# Nanobody substitutions against an actinomycete carrier domain-containing protein

The target is a carrier domain-containing protein from Actinomycetes.

Target sequence: MTAPWDSAFESILRSVLRTLSDAEPLRADLELAAAGLDSMASVELLLMLEETYGVEIPDELLQPVTFATAGSLWQAVSGLPSAEPRA

Starting nanobody, numbered sequentially along the chain: QWQLVESGGGLVQAGGSLRLSCTASGFTFKDFYLGWYRQTAGNEREWVAFIKSDALKFYADSVKGRFTISRDNAKNTVYLQMNSLKPEDTAVYYCAARAKGRGRLQHWGQGTPVTVSS

Co-folded model of the target and the binder:
């Protein structure tokens, strides 16, 4: 099984998705709201992604469609320009 | 040199309102994300509200519709308007500022106590 994302992204998502068991694979089509993403988890997720990938996520990307699945979130984050590699 | 000072807490009856303020000195708010947290005795701090921009604000489910976060960057002040207060809202309220991007430090105030009597 090959995920489109790195281990850092997977660790971040698992840390905020409280209903996702450790044995359950994190699929790209996983619906994040169904896996426990609420407003608190969304804010934590935003901050952790910005810190980890050195990006500032623009307001227009913080739409429901972007946060619908693990895959759509990854596509949005991985497409952002990074000012520098992760230090 | 950096300080966050909360004010506006106090004793209020259920159903009442309070407006909390948090003023920064030693830095400007525009370079930071701002939020409010609260803590009851013996528990961890609970997130209450977060403001990314004037157009993008987030709230805990327990306060949504009752609390409003706002900011005035010219005054380096963030506000929490608390309406329809309940005894469950009794806590020490803290504002927090976190540097944008790869910012590593989160600055906390000293807290302002709020007591909501039934």
């Amino acid at each position: 099984m090959t995920a489109p994302w790195d281990s850092a992204f997977e660790s971040i998502l698992r840390s905020v998705l409280r209903t996702l068991s450790d044995a359950e694979p994190l699929r790209a089509d996983l619906e994040l709201a169904a896996a426990g993403l609420d407003s608190m988890a969304s804010v934590e997720l935003l901050l952790m992604l910005e810190e980890t990938y050195g990006v500032e996520i623009p307001d227009e990307l913080l739409q429901p469609v972007t946060f619908a699945t693990a895959g759509s979130l990854w596509q949005a984050v991985s497409g952002l320009p990074s000012a520098e590699p992760r230090a | 040199q950096w300080q966050l000072v909360e004010s506006g807490g106090g004793l209020v009856q259920a159903g009442g309102s309070l407006r909390l303020s948090c003023t920064a000195s030693g830095f400007t708010f525009k370079d930071f994300y701002l939020g409010w947290y609260r803590q009851t005795a013996g528990n961890e701090r609970e997130w209450v509200a977060f403001i990314k921009s004037d157009a993008l604000k987030f709230y805990a489910d327990s306060v949504k519709g009752r609390f409003t976060i706002s900011r005035d960057n010219a005054k380096n002040t963030v506000y929490l308007q608390m309406n329809s207060l309940k005894p469950e809202d009794t806590a020490v309220y803290y504002c927090a500022a976190r540097a944008k991007g790869r910012g590593r430090l989160q600055h906390w105030g000293q807290g302002t106590p709020v007591t909501v009597s039934s």

All structures and binding effects here are computed predictions, not measurements.

## 1. R104S

R104S is predicted to leave complex formation essentially unaffected. The binder's Arg104, in CDR3, has no consistent contact with the target, and serine only grazes target Glu51. In this setting there seems to be little to lose or gain by shortening the side chain. The starting design remains the baseline.

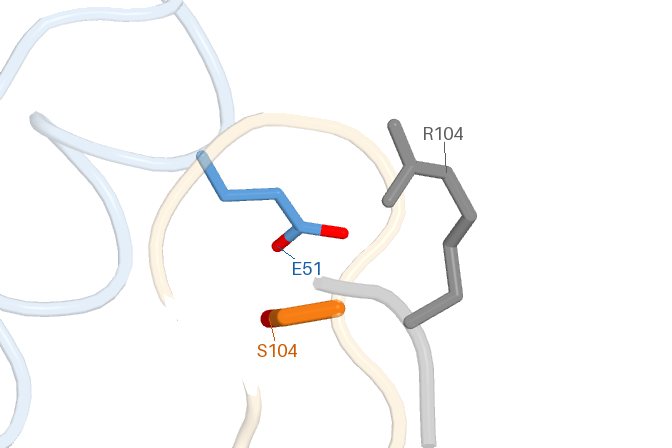
R104S beside target Glu51, with the old side chain in gray, the new one in orange and the target in blue. Each close-up shows one of several predicted models, with close polar atoms joined by dashes; only those that persist from model to model count as bonds in the text.

## 2. L56Y

Against the target, L56Y makes for a better predicted binder. Leucine and tyrosine at this CDR2 position both rest against target Asp59 and Leu62, but the broad ring may cover that partly polar, partly greasy patch more fully. Over in CDR3, the backbone of binder Gly101 also gains a hydrogen bond to target Glu50. L56Y becomes the baseline.

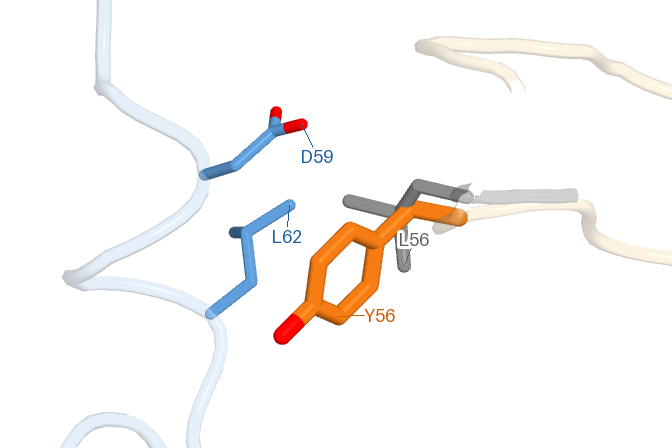
L56Y with target Asp59 and Leu62.

## 3. G101N

Relative to the baseline, G101N weakens the modelled association. Gly101 in CDR3 hydrogen-bonds through its backbone to target Glu50, whereas asparagine merely brushes target Glu50, Gly54, Val55 and Glu56. Binder Arg102 also loses a hydrogen bond to the backbone of target Thr52. Glycine may permit a loop shape that a side chain disturbs, and it stays.

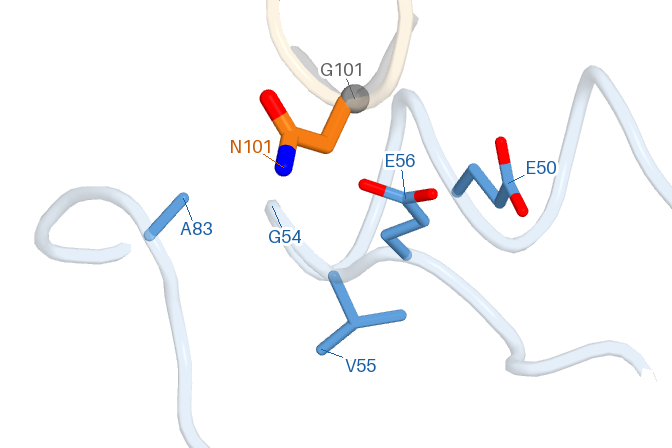
G101N with target Glu50, Gly54, Val55, Glu56 and Ala83.

## 4. K52Y

In this model, K52Y appears to leave the nanobody worse at binding. Lys52 in CDR2 lies against target Leu46 and Leu62, hydrogen-bonds to the backbone of target Ile57 and forms a salt bridge with target Asp59. Tyrosine keeps all but the salt bridge, and adds packing and a hydrogen bond with target Glu50.

The neighbours pay, however. Binder Phe50 comes off target Leu46, and CDR3 loses its hydrogen bonds to target Glu50 and Thr52, suggesting that the ring is awkward to accommodate. Lysine is retained.

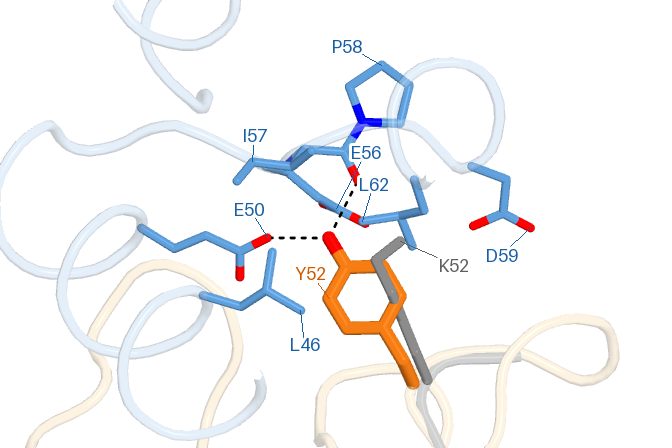
K52Y among target residues including Leu46, Glu50, Ile57, Asp59 and Leu62.

## 5. S53H

S53H is expected to strongly disfavor complex formation. Ser53 in CDR2 hydrogen-bonds to target Asp59. Histidine can form hydrogen bonds too, but its ring may not fit where a small hydroxyl does. The variant cannot be placed reliably on the target, so its contacts are unknown. The baseline keeps serine.

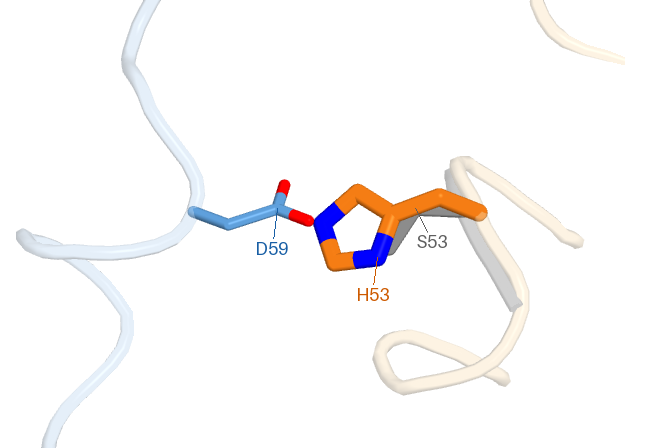
S53H overlaid on the baseline's pose, next to target Asp59.

## 6. Y33F

Y33F makes for a far worse predicted binder. Tyr33 in CDR1 sits against target Leu47 and Glu50 and hydrogen-bonds to the glutamate. With phenylalanine, no trustworthy bound arrangement emerges. Since only the hydroxyl is removed, its bond to the carboxylate is probably an important anchor. Tyrosine stays.

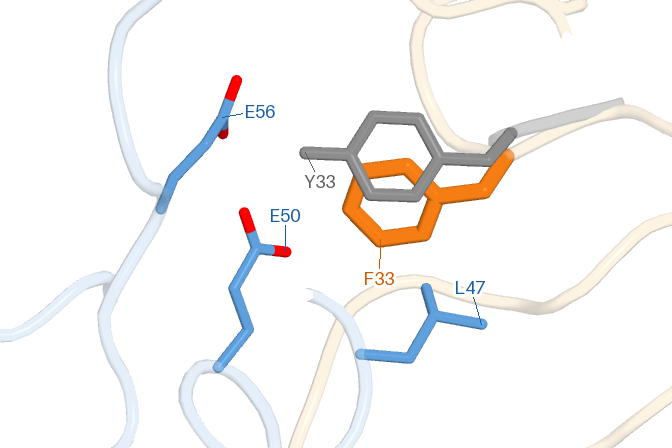
Y33F superimposed on the baseline's pose, with target Leu47, Glu50 and Glu56.

## 7. K52I

Compared with the baseline, K52I hardly alters the computed association. Isoleucine gives up lysine's polar links to target Ile57 and Asp59 and nestles against target Val43, Leu46 and Leu62. Binder Tyr33 gains contact with those leucines, and binder Ser53 bonds to the backbone of target Leu62, while binder Trp47 and Phe50 lose some packing.

The salt bridge thus looks replaceable, perhaps because a compact aliphatic side chain suits the nearby hydrophobic surface. With no net gain, the substitution is not carried forward.

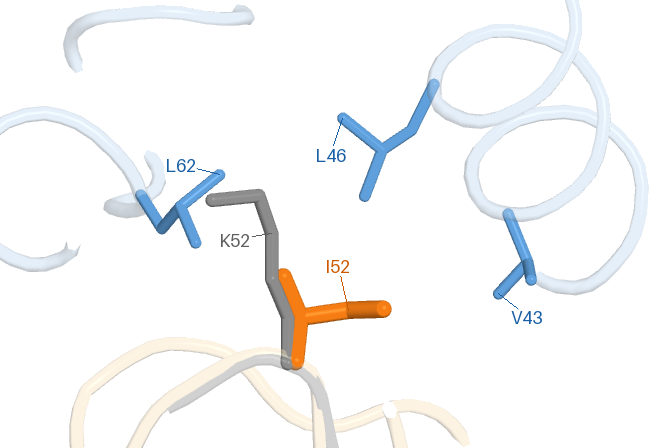
K52I with target Val43, Leu46 and Leu62, the baseline binder overlaid on the variant's pose.

## 8. R104H

In the prediction, R104H leaves the nanobody no better or worse at binding. In the current baseline, binder Arg104 lies against target Glu51 and forms a salt bridge with it. Histidine keeps the contact and supplies a hydrogen bond instead, apparently an even trade. The baseline is unchanged.

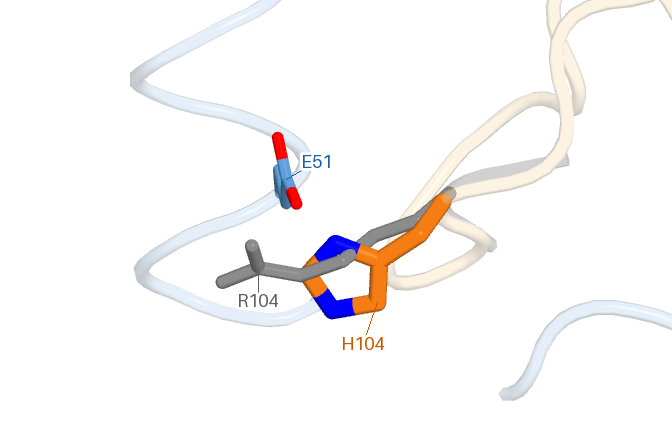
R104H next to target Glu51.

## 9. R98F

R98F is predicted to favor complex formation. Arg98 in CDR3 leans on target Leu47 and pairs with the charge of target Glu51, while phenylalanine keeps only the leucine contact. A rigid nonpolar ring plausibly suits that leucine well enough to outweigh the lost salt bridge.

The rest of the loop adjusts too. Binder Lys100 switches from a salt bridge to packing with target Glu56, and binder Arg102 releases target Thr52 and Gly54. The baseline is now L56Y/R98F.

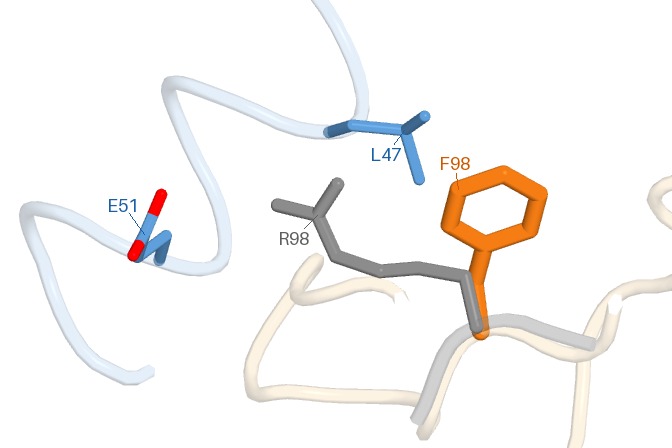
R98F with target Leu47 and Glu51.

## 10. K52F

Against the target, K52F gives a much poorer modelled binder. Phenylalanine touches target Val43 and Leu46 but abandons lysine's contacts with target Ile57, Asp59 and Leu62. Binder Ser53 loses its hydrogen bond to that aspartate, and binder Trp47 and Phe50 lose some packing, although other aromatics gain some.

Since isoleucine is tolerated, lost charge alone is an unlikely cause. Aromatic bulk fits the results better, with tyrosine's hydrogen bonds perhaps softening its penalty. Lysine stays.

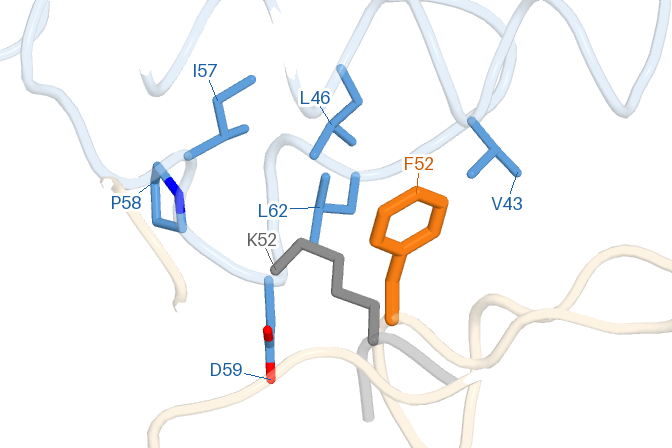
K52F among target Val43, Leu46, Ile57, Pro58, Asp59 and Leu62.

## 11. R102K

Relative to the baseline, R102K does not appreciably change the predicted association. Arg102 in CDR3 now makes a backbone-to-backbone hydrogen bond with target Glu51, while lysine only skims target Glu50 and Glu51. The positive charge is conserved, and that bond seems to matter little. Arginine remains.

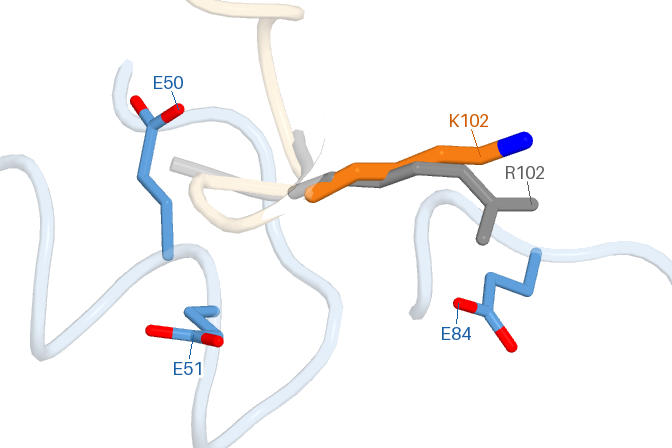
R102K near target Glu50, Glu51 and Glu84.

## 12. F58M

As modelled, F58M leaves the nanobody binding about as well as before. Phe58 in CDR2 covers target Val43, and flexible methionine reaches both that valine and target Ser39. CDR3 gains polar contacts with target Glu51 and Glu56, while binder Phe50, Lys52 and Tyr56 each shed some packing. These shifts may cancel out, and the baseline stands.

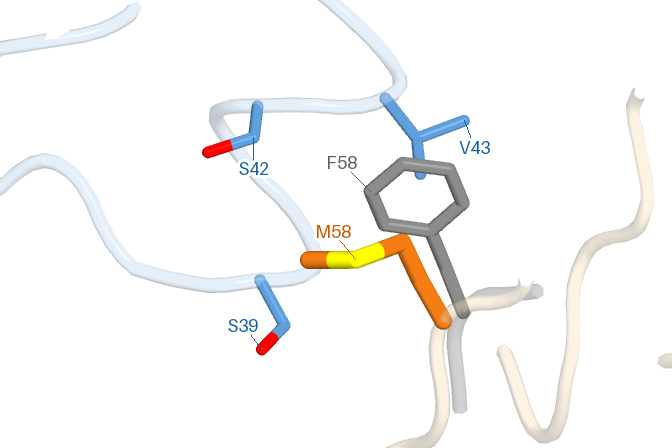
F58M with target Ser39, Ser42 and Val43.

## 13. G101L

G101L likely disfavors complex formation, according to the prediction. Leucine exchanges glycine's backbone bond to target Glu50 for packing against target Val55, Glu56, Ala83 and Glu84. Elsewhere, binder Tyr56 bonds to the backbone of target Asp59, binder Lys100 returns to a salt bridge with target Glu56, and framework Lys64 loses its hydrogen bond to target Ser39.

Both polar asparagine and nonpolar leucine forfeit the backbone bond, which points to loop geometry as the issue. Glycine is kept.

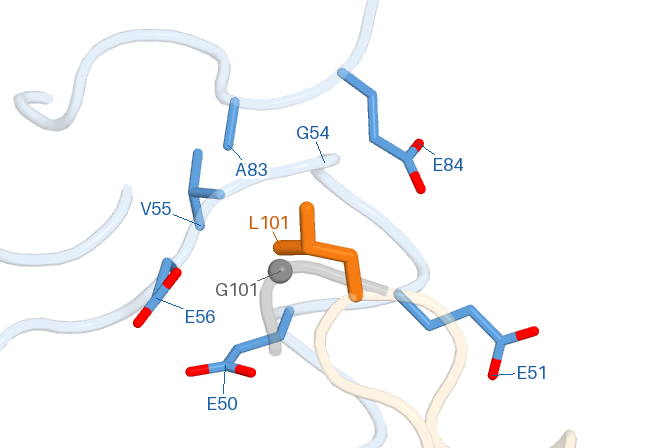
G101L among target residues including Glu50, Val55, Glu56, Ala83 and Glu84.

## 14. F58W

F58W makes for a binder of about the same predicted strength. Like methionine, tryptophan preserves the contact with target Val43 and extends to target Ser39. This position appears to accept sizeable hydrophobic side chains of quite different shapes. Phenylalanine stays in the baseline.

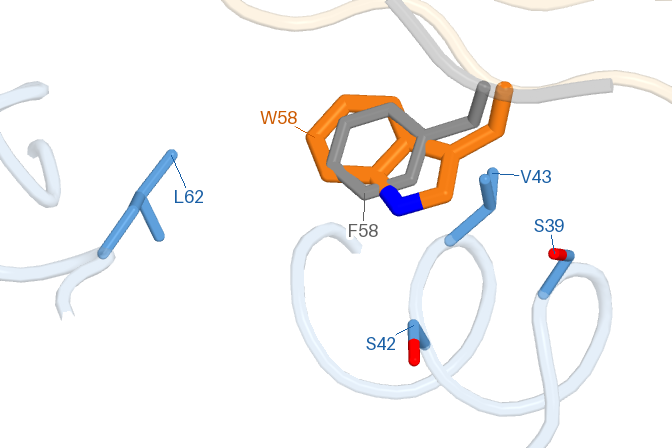
F58W with target Ser39, Ser42, Val43 and Leu62.

## 15. R104S

Relative to the L56Y/R98F baseline, R104S strengthens the computed association. Arginine's salt bridge to target Glu51 gives way to hydrogen bonds from serine's side chain and backbone, and the backbone of binder Gly103 joins in. The smaller residue may let the loop settle around the carboxylate.

The same substitution is neutral in the starting design, so its benefit seems to depend on L56Y, R98F or both. The baseline becomes L56Y/R98F/R104S.

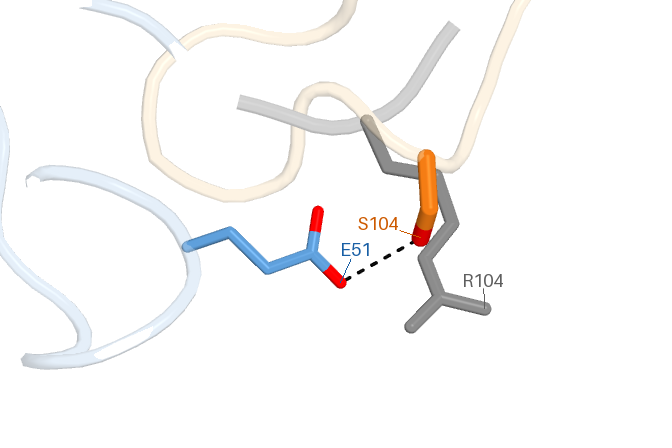
R104S alongside target Glu51.

## 16. K100E

In this model, K100E appears to leave the nanobody far worse at binding. Lys100 in CDR3 rests against target Glu56, so glutamate puts a negative charge beside another. Binder Gly103 also loses its backbone bond to target Glu51. Repulsion from this acidic surface is the likely explanation, and lysine is retained.

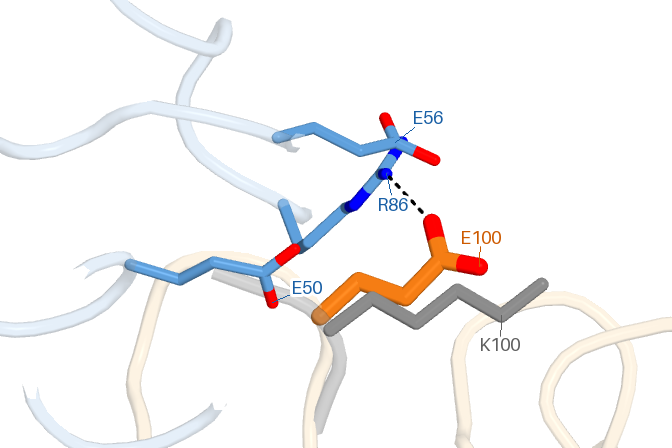
K100E with target Glu50, Glu56 and Arg86.

## 17. S53A

S53A is predicted to heavily disfavor complex formation. Alanine lacks the hydroxyl that binder Ser53 offers to target Asp59 and makes only glancing contact there. Since both a smaller residue and the larger histidine do badly, a precisely placed hydrogen bond is probably what counts. Serine stays.

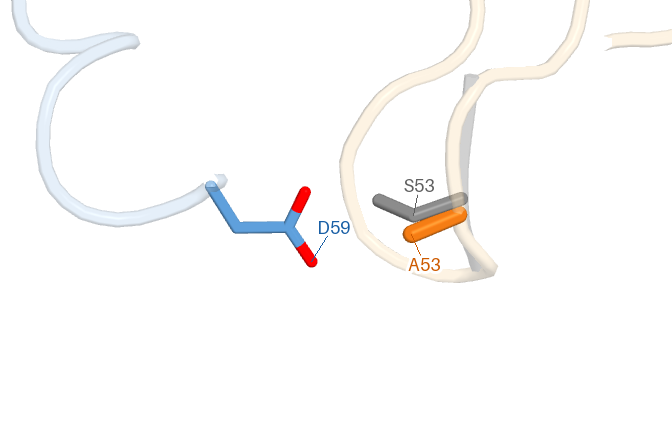
S53A beside target Asp59.

## 18. Y56L

Against the target, Y56L makes for a worse predicted binder. Restoring the original CDR2 leucine leaves the same partners, target Asp59 and Leu62, so the contacts alone do not explain the drop. It does show that the preference for tyrosine persists after the CDR3 substitutions. The baseline keeps tyrosine.

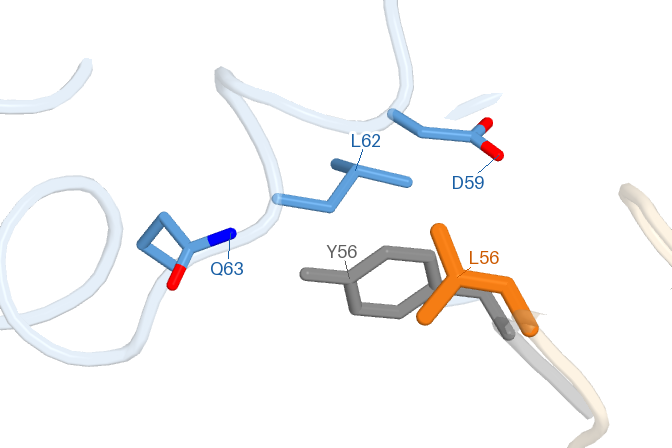
Y56L with target Asp59, Leu62 and Gln63.

## 19. F50P

Compared with the baseline, F50P greatly weakens the modelled association. Phe50 in CDR2 spans target Val43, Leu46 and Leu47, and the proline variant has no dependable docked position. Proline removes the aromatic surface and a backbone hydrogen-bond donor, so lost packing, a distorted strand or both could be responsible. Phenylalanine is kept.

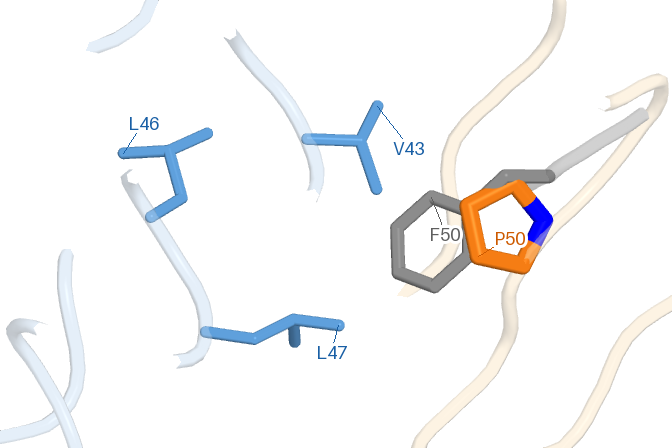
F50P overlaid on the baseline's pose, with target Val43, Leu46 and Leu47.

## What the target wants from a binder

The best design overall is L56Y/R98F/R104S, which is predicted to bind far better than the start and has a confidently modelled interface.

Final sequence: QWQLVESGGGLVQAGGSLRLSCTASGFTFKDFYLGWYRQTAGNEREWVAFIKSDAYKFYADSVKGRFTISRDNAKNTVYLQMNSLKPEDTAVYYCAAFAKGRGSLQHWGQGTPVTVSS

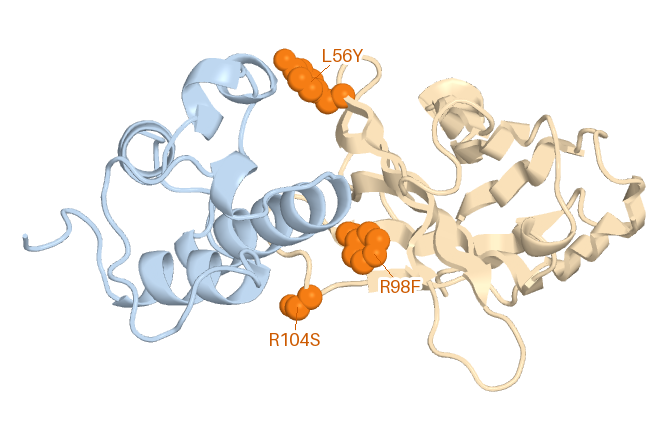
The whole final complex, with the target in pale blue, the binder in pale orange and the side chains that differ from the start as orange spheres.

The predictions favor aromatic cover for the target's helical patch of Met40, Val43, Leu46 and Leu47. Binder Tyr33, Phe50, Phe58 and Phe98 provide it together with framework Trp47, which is not varied here. Binder position 58 also accepts methionine or tryptophan, while position 56 prefers tyrosine to leucine against target Asp59 and Leu62.

Around that patch, they favor hydroxyls paired with carboxylates: binder Tyr33 with target Glu50, binder Ser53 with target Asp59 and, in the L56Y/R98F background, binder Ser104 with target Glu51. CDR3 also binds through its backbone and does best with glycine at 101, while either arginine or lysine serves at 102. Binder position 52 takes lysine or isoleucine.

On the binder, the predictions argue against losing the hydroxyl at 33 or 53, proline at 50, aromatic rings at 52, asparagine or leucine at 101, and a negative charge at 100, where it faces target Glu56.